Student: The target is a ComF family protein, with this sequence: MPYCSKCGGPIEGKCPRCREKLAFDRARGAFLYEGIVREIISLFKYQGQRKLSDLLAPYLLKPLSELGKPDFIVPLPLHPAKRRKRGFSQTEFLARSLSKLSGLPVRAPLIRVKNTKPQVKLPVEERKNNVRGAFALKEKERIKGKKVILIDDVMTTGHTLSEAARLLKRSGASPVYALVVAIGSMR

The starting nanobody, numbered sequentially along its chain, is: QVQLVESGGGLVQAGGSLRLSCTASGRTSSIIFLAWFRQAPGKEREFLATVTVLFGLTYYMDSVKGRFTISRDKGKNTVYLQMDSLKPEDTAVYYCTALGSSDPGTQYWGQGTQVTVSS

Predicted starting complex, target first:
Amino acid sequence: MPYCSKCGGPIEGKCPRCREKLAFDRARGAFLYEGIVREIISLFKYQGQRKLSDLLAPYLLKPLSELGKPDFIVPLPLHPAKRRKRGFSQTEFLARSLSKLSGLPVRAPLIRVKNTKPQVKLPVEERKNNVRGAFALKEKERIKGKKVILIDDVMTTGHTLSEAARLLKRSGASPVYALVVAIGSMR
Amino acid sequence: QVQLVESGGGLVQAGGSLRLSCTASGRTSSIIFLAWFRQAPGKEREFLATVTVLFGLTYYMDSVKGRFTISRDKGKNTVYLQMDSLKPEDTAVYYCTALGSSDPGTQYWGQGTQVTVSS
């Protein structure tokens, strides 16, 4: 099955995700978001299993190599309310596990300032607006001129990652890539 | 490619036990997760349990935790589902599934085996 050179998702022609002019320059994922992978991601988000991040991180190495070496990796932040409810951030666990394997430093220059609805629960056309303005840059973070890779568990339409990437690029980061465990449906 | 074949289904009385088997063939070295799902008539397919190949980690849905046990035999490329204390609501077609590490990972499904629990 052919895959999109920009977003890494499966395609049967023109990539519907790339029509949206997403702000990240490339994205790659280890798995399709379906079947077992959906269940593993759910366990990862809600059960706080540090061992799952250690299990999953090795499979990010191949798609990471396709993106190339960044200056640092950036876990996509959870809203503080969700982090308090869960007691952890799965993207932080994943980034730290990948850092141990790759030697790449982890930075957290973003905070999430909106507690948005889960993207997978919304119609595709609403997903862009749901995450608009969802992130802010922490003061004193120095990202100008840096190559960064955003880390997340799932990419569906890419709008969440695009919002984070747009902010990083406006602040001088280039390129900005995304690396996810699973690439999901545009539906 | 990976092929999965389930066996061990059948009719059992409530409170009884069954052991399902699923044998994998083909490019089995690429498998990283093995799992069981079920689908009762008129219902959506339901995840039950998974086991990881590399670390042998197991995870269960609450509806079956404590009654069902997933395990594997590396030497035979076989995953098992031991089902104890069976209830009539466990009646379903049980599916074995595997996730491969191919780029991107490919999920494989067996044909399913019927389990019927009589009251």

Tutor: Every structure and binding effect here is computed, not measured.

Student: Does the p.Phe55Tyr, p.Gln107Met variant show enhanced predicted affinity over the starting design?

Tutor: No, diminished, so the start remains the running best. The binder's Phe55 rests on target Leu55, and its Gln107 hydrogen-bonds to the backbone of target Ile36. Methionine lacks the amide for that bond, a possible cost, but the variant has no reliable pose to confirm it.

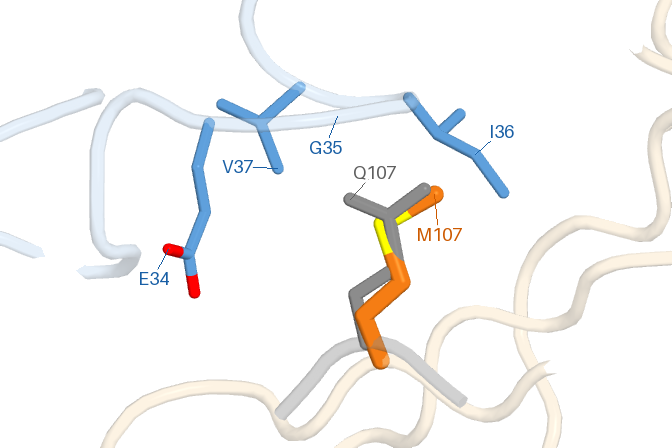
p.Gln107Met beside target Glu34 to Val37, with the old side chain gray, the new one orange and target residues blue. Dashes in these pictures mark polar contacts in a single prediction; only those that persist from model to model count as bonds in the text.

Student: Is the target predicted to be bound less tightly after p.Phe33Leu, p.Ala35Ser, p.Leu57Arg and p.Thr97Phe?

Tutor: Yes, much less tightly, with no dependable pose. The binder's Phe33 covers target Ile36, Ile40, Leu55 and Leu56, and its Ala35 and Thr97 also meet Ile36. Reshaping all three may spoil this hydrophobic fit, while the new Arg57 could repel target Lys51.

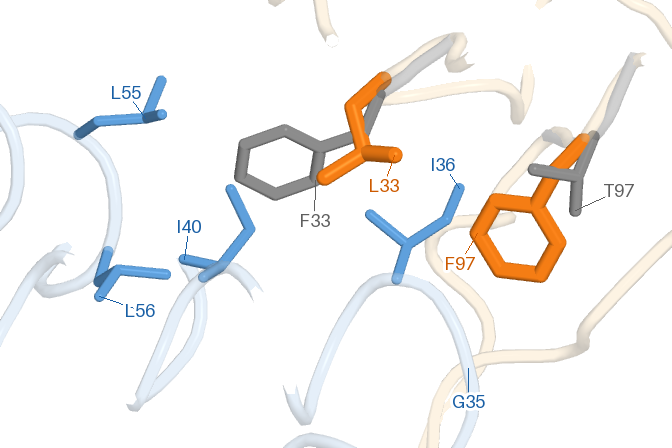
p.Phe33Leu and p.Thr97Phe, overlaid on the earlier pose, near target Ile36, Ile40, Leu55 and Leu56.

Student: Summarise the predicted binding consequence of p.Leu34Met, p.Leu57Tyr, p.Leu99Asn and p.Asp103Glu.

Tutor: Reduced binding, and the placement is uncertain. In the running best, binder Leu99 lies against target Phe31 and Val37, nonpolar partners that probably suit asparagine poorly. The swaps also alter binder Leu57, against target Lys51, and binder Asp103, salt-bridged to target Lys62, so the cause stays open.

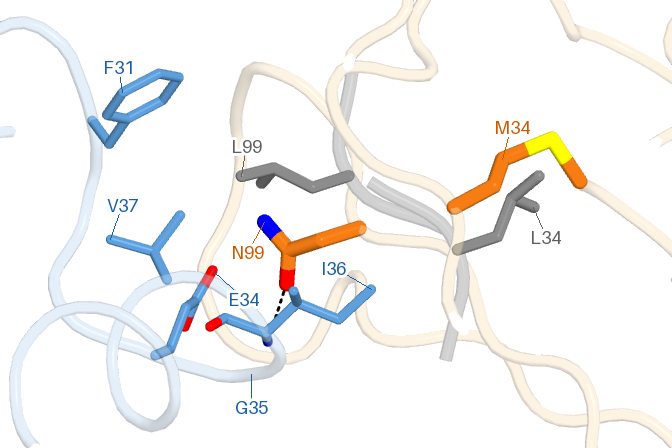
p.Leu99Asn and p.Leu34Met, with target Phe31, Ile36 and Val37.

Student: Do p.Phe33Arg and p.Gly100Asp enhance predicted affinity?

Tutor: No, it is greatly diminished, and no credible pose emerges. Arginine puts a charge where the binder's Phe33 meets hydrophobic side chains, and aspartate adds another where its Gly100 grazes target Phe31. Shielding either charge from water would probably be costly.

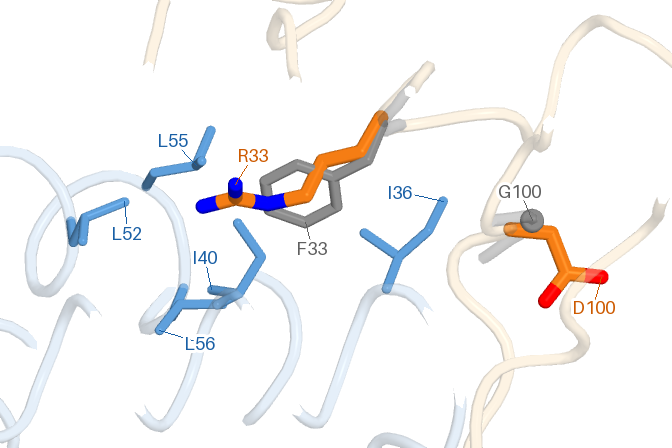
p.Phe33Arg and p.Gly100Asp, overlaid on the earlier pose, with target Ile36, Ile40 and Leu56.

Student: Should we expect looser binding after p.Phe55Leu, p.Gly100Ser, p.Ser101Tyr and p.Thr106Val?

Tutor: No, tighter binding is predicted, and this becomes the running best. The binder's new Leu55 still meets target Leu55, while its Ser100 and Val106 make no lasting contact. Binder Tyr101 offers target Tyr59 a broad ring in place of a small serine. That plausibly helps, though no swap is isolated.

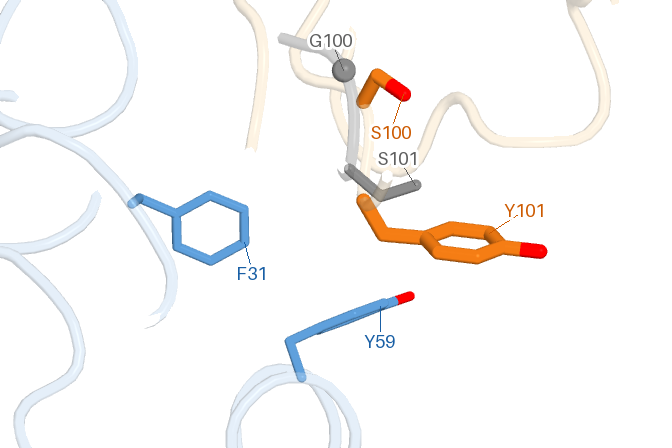
p.Ser101Tyr and p.Gly100Ser, with target Phe31 and Tyr59.

Student: Sum up the predicted effect of p.Phe33Trp and p.Asp103Glu on binding.

Tutor: Reduced binding. The binder's Phe33 now sits on target Ile40, Leu52 and Leu56; tryptophan exchanges Leu52 for Ile36 and Leu55. Binder Glu103 loses the salt bridge to target Lys62. Either change could matter, but the larger ring's reach brings no net gain here.

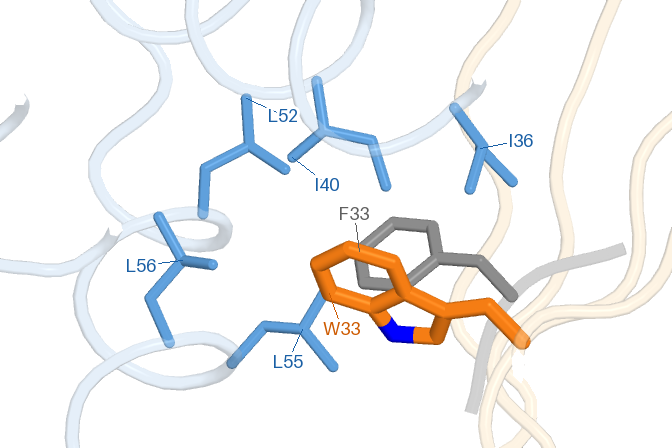
p.Phe33Trp among target Ile36, Ile40, Leu52, Leu55 and Leu56.

Student: Does the p.Phe33Ile, p.Asp103Gly variant have higher predicted affinity than the running best?

Tutor: No, comparable, and it is not kept. Binder Ile33 only brushes target Ile36, the salt bridge disappears, and binder Gln107 lets go of target Glu34. In return, binder Tyr101 reaches target Ala30, and removing Asp103 may ease repulsion from target Glu66. The contacts don't fully explain why so much loss is tolerated.

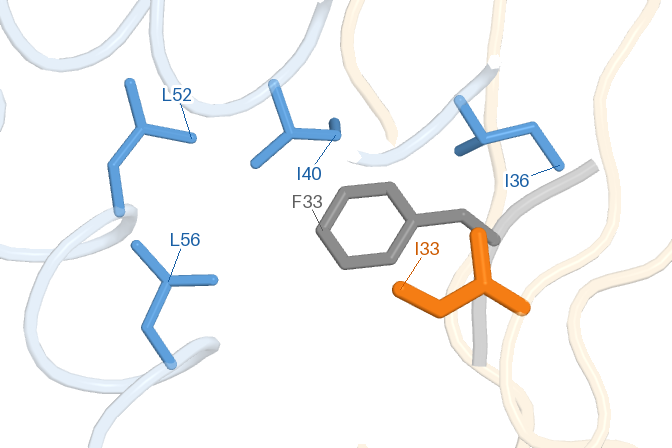
p.Phe33Ile, with target Ile36, Ile40, Leu52 and Leu56.

Student: Will predicted binding weaken with p.Phe33Tyr, p.Tyr59Thr, p.Gly105Phe and p.Gln107Leu?

Tutor: Yes, sharply, leaving no trustworthy pose. Tyrosine at binder position 33 brings a hydroxyl to a greasy patch, and Thr59 may be too short for target Leu43 and Leu52. Phe105 adds bulk near target Ala30 and Phe31, and Leu107 cannot replace the amide's bonds to the backbone of target Glu34 and Ile36. Any could contribute.

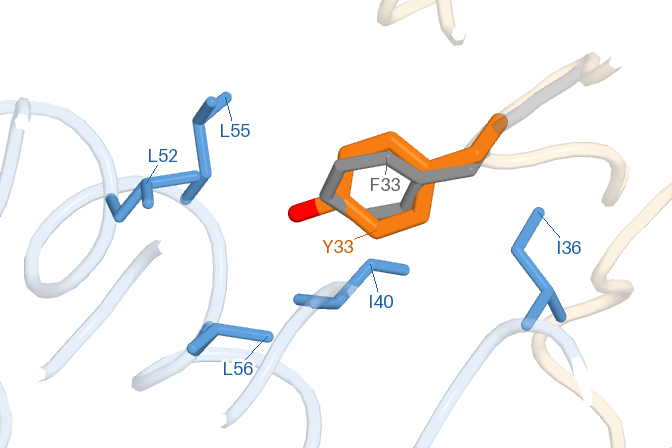
p.Phe33Tyr, overlaid on the earlier pose, with target Ile40, Leu52 and Leu56.

Student: What binding consequence is predicted for p.Ala35Ser, p.Thr50Phe, p.Leu99Phe and p.Gln107Val?

Tutor: Greatly reduced binding. All four of the binder's original residues touch or graze target Ile36. Two new rings may crowd it, and valine gives up glutamine's hydrogen bonding. With the pose unresolved, that remains inference.

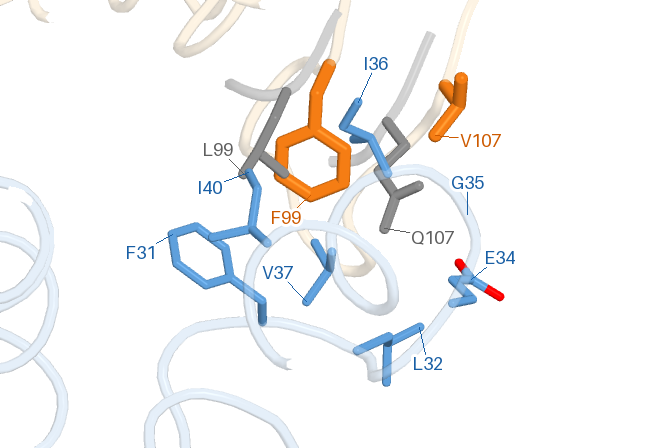
p.Leu99Phe and p.Gln107Val, with target Phe31, Glu34, Ile36 and Val37.

Student: Is predicted affinity enhanced by p.Thr52Ile and p.Leu57Ser?

Tutor: No, diminished. Binder Ile52 meets target Leu55 just as threonine does, but Ser57 loses leucine's contact with target Lys51. Lysine's long hydrocarbon stem offers a packing surface, and giving it up with nothing in exchange may explain the decline.

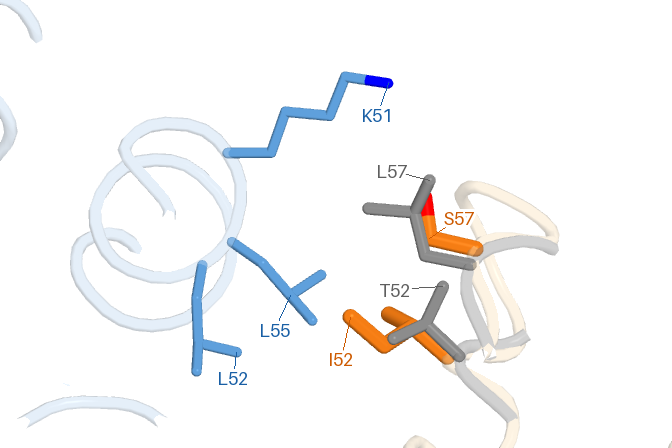
p.Thr52Ile and p.Leu57Ser, with target Lys51, Leu52 and Leu55.

Student: Is a weaker hold on the target expected after p.Thr50Asp, p.Leu57Gly, p.Tyr59Leu and p.Leu99Asn?

Tutor: Yes, far weaker in the prediction, with no settled pose. The binder's Asp50 and Asn99 put polar groups where their predecessors approach target Ile36, while Gly57 and Leu59 offer less surface to target Lys51, Leu43 and Leu52. Together they probably strip away hydrophobic packing.

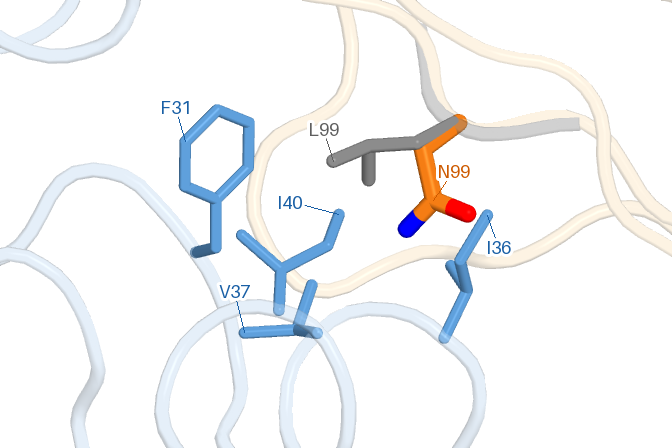
p.Leu99Asn, overlaid on the earlier pose, with target Phe31, Ile36, Val37 and Ile40.

Student: Summarise how p.Ile32Val and p.Thr97Leu affect modelled binding.

Tutor: Reduced binding. Both binder positions keep their partners: target Phe31 and Tyr59 for 32, and Ile36 for 97. Elsewhere, binder Tyr101 gains target Lys62, but Asp103 loses its salt bridge and binder Phe37 leaves target Glu39. The cost may be indirect; the local contacts don't explain it.

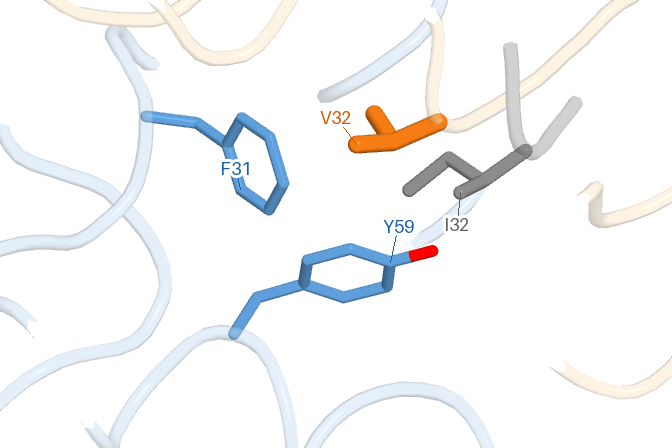
p.Ile32Val beside target Phe31 and Tyr59.

Student: Does the p.Thr50Leu, p.Gln107Phe variant improve on the running best's predicted affinity?

Tutor: No, it falls far short. Binder Leu50 settles against target Ile36 and Ile40, but Phe107, though it lies on target Glu34 and Gly35, loses glutamine's backbone hydrogen bonds. Extra packing may not repay leaving those backbone groups without their partner.

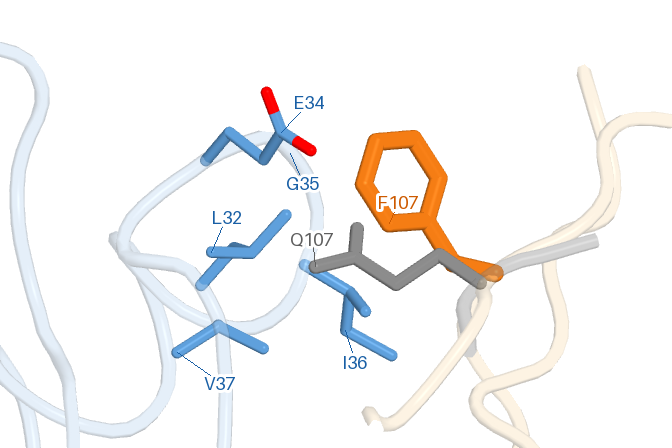
p.Gln107Phe, with target Glu34, Gly35 and Ile36.

Student: Will the target be bound less tightly, by prediction, after p.Thr50Gln and p.Tyr59Asn?

Tutor: Yes, far less tightly, and the binder cannot be placed with confidence. Its Thr50 skims target Ile36 and Leu43, and its Tyr59 covers target Leu43 and Leu52. Two amides probably match that nonpolar surface poorly, especially as asparagine is so much shorter than tyrosine.

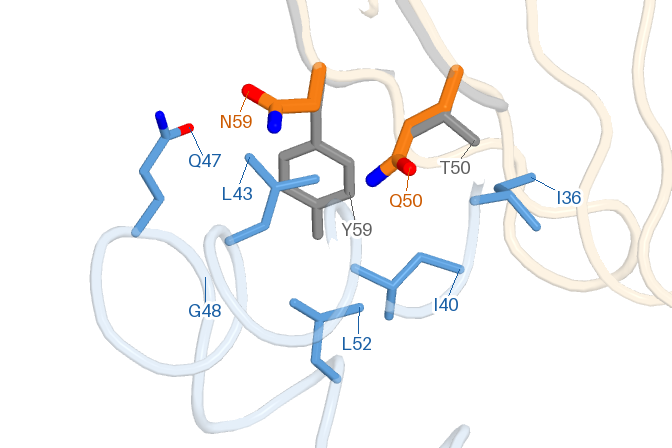
p.Tyr59Asn and p.Thr50Gln, overlaid on the earlier pose, with target Ile36, Leu43 and Leu52.

Student: Give the predicted binding consequence of p.Ile32Asn, p.Ala35Thr, p.Leu99Met and p.Asp103Tyr.

Tutor: Essentially unaltered binding, so the running best stands. The pose moves, and binder Tyr103 trades the salt bridge for a broad patch including target Tyr3 and Gly29 to Leu32, bonding to the backbone of target Gly8. Binder Asn32 gains a backbone hydrogen bond with target Tyr59 but leaves Phe31, while Thr35 and Met99 retreat from target Ile36. Gains and losses seem to cancel.

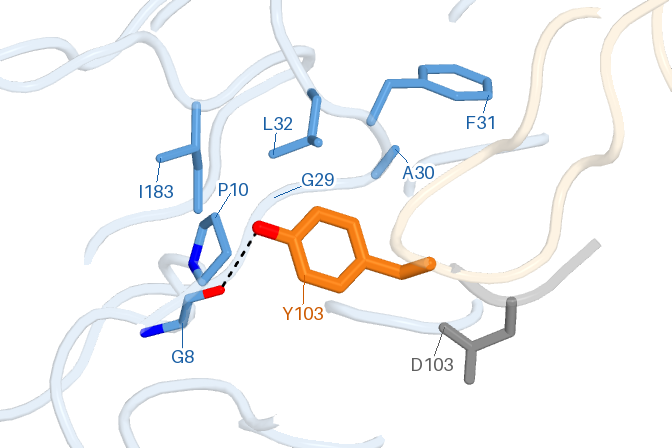
p.Asp103Tyr, with target Gly8 and Gly29 to Leu32.

Student: Do p.Ile32Val and p.Tyr59Arg raise predicted affinity?

Tutor: Yes, it is enhanced, and both swaps enter the running best. Binder Arg59 gives up target Leu52 but keeps Leu43 and forms a salt bridge with target Glu39. Its long stem and charged tip suit that mixed surface, a likely source of the gain. The pose also shifts: binder Val32 moves to target Leu55, Leu99 reaches target Ile40, and binder Leu57 and Asp103 release their target lysines.

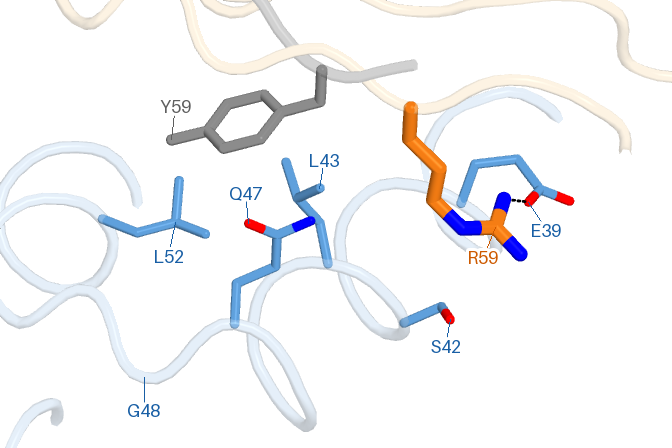
p.Tyr59Arg, with target Glu39, Leu43 and Leu52.

Student: Is binding predicted to loosen after p.Phe33Ile and p.Tyr101Arg?

Tutor: Yes, greatly. As the pose shifts, binder Ile33 keeps only target Tyr59. Binder Arg101 makes no stable contact, whereas tyrosine lies on target Pro58 and Tyr59 and bonds to the backbone of target Leu55. Ile33 is tolerated alongside Gly103 in the earlier round, so losing Tyr101 may matter more, although the surrounding design differs.

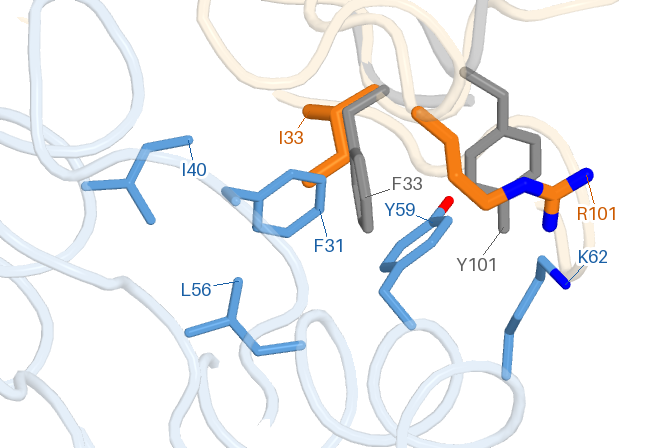
p.Phe33Ile and p.Tyr101Arg, with the old binder overlaid on the new pose, near target Ile40, Leu56 and Tyr59.

Student: Summarise the predicted binding consequence of p.Thr50Ile and p.Thr52Val.

Tutor: Enhanced binding, and both are kept. The binder's threonines only skim the target, whereas Ile50 rests on target Ile36 and Val52 on target Leu52. Each keeps threonine's branched shape while replacing its hydroxyl with hydrocarbon, which probably suits this surface, even though binder Phe33 loses target Leu55.

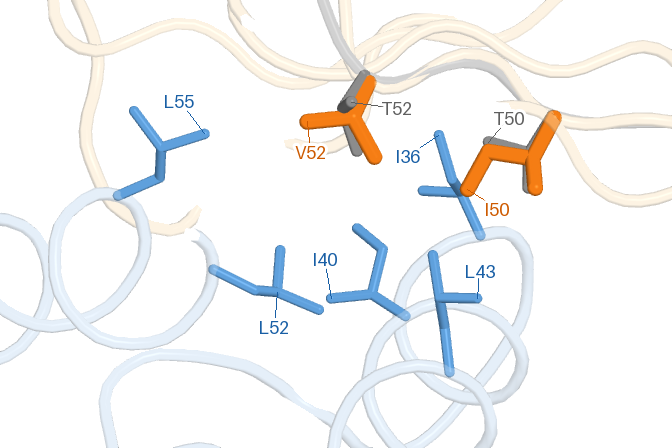
p.Thr52Val and p.Thr50Ile, with target Ile36 and Leu52.

Student: Which design is best overall?

Tutor: That last one, with a confidently modelled interface and far stronger predicted binding than the start: QVQLVESGGGLVQAGGSLRLSCTASGRTSSIVFLAWFRQAPGKEREFLAIVVVLLGLTRYMDSVKGRFTISRDKGKNTVYLQMDSLKPEDTAVYYCTALSYSDPGVQYWGQGTQVTVSS

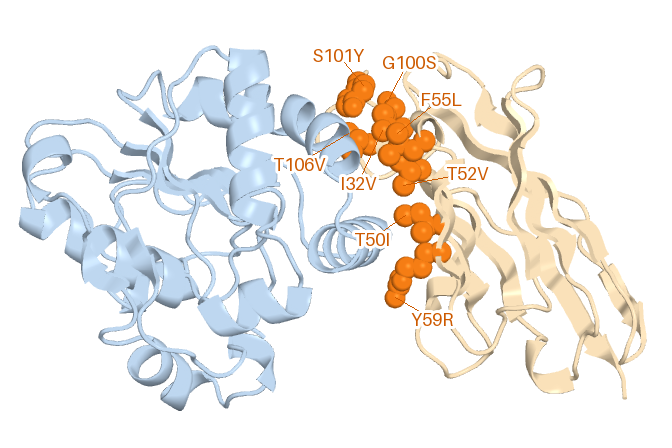
The final complex, with the target pale blue, the binder pale orange and side chains that differ from the start as orange spheres.

Student: What does this target want from a binder?

Tutor: The predictions favor nonpolar cover for its helical surface, especially Ile36, Ile40, Leu52, Leu55 and Leu56. The binder supplies this through Phe33, Leu99, small Ala35 and Thr97, and aliphatic Val32, Ile50, Val52 and Leu55, with Leu57 now on target Leu43.

Around that core, they favor polar groups with definite partners: binder Arg59 for target Glu39, Gln107 for the backbone of target Glu34 and Ile36, and Tyr101, whose ring lies on target Pro58 and Tyr59 while it bonds to the backbone of target Leu55. The salt bridge to target Lys62 appears dispensable.

They disfavor replacing binder Gln107 with a hydrophobic residue, shortening the side chain at 59, putting charges or amides at 33, 50 or 99, and crowding target Ile36 with new rings. Because the swaps come in groups, each preference is an inference from combinations.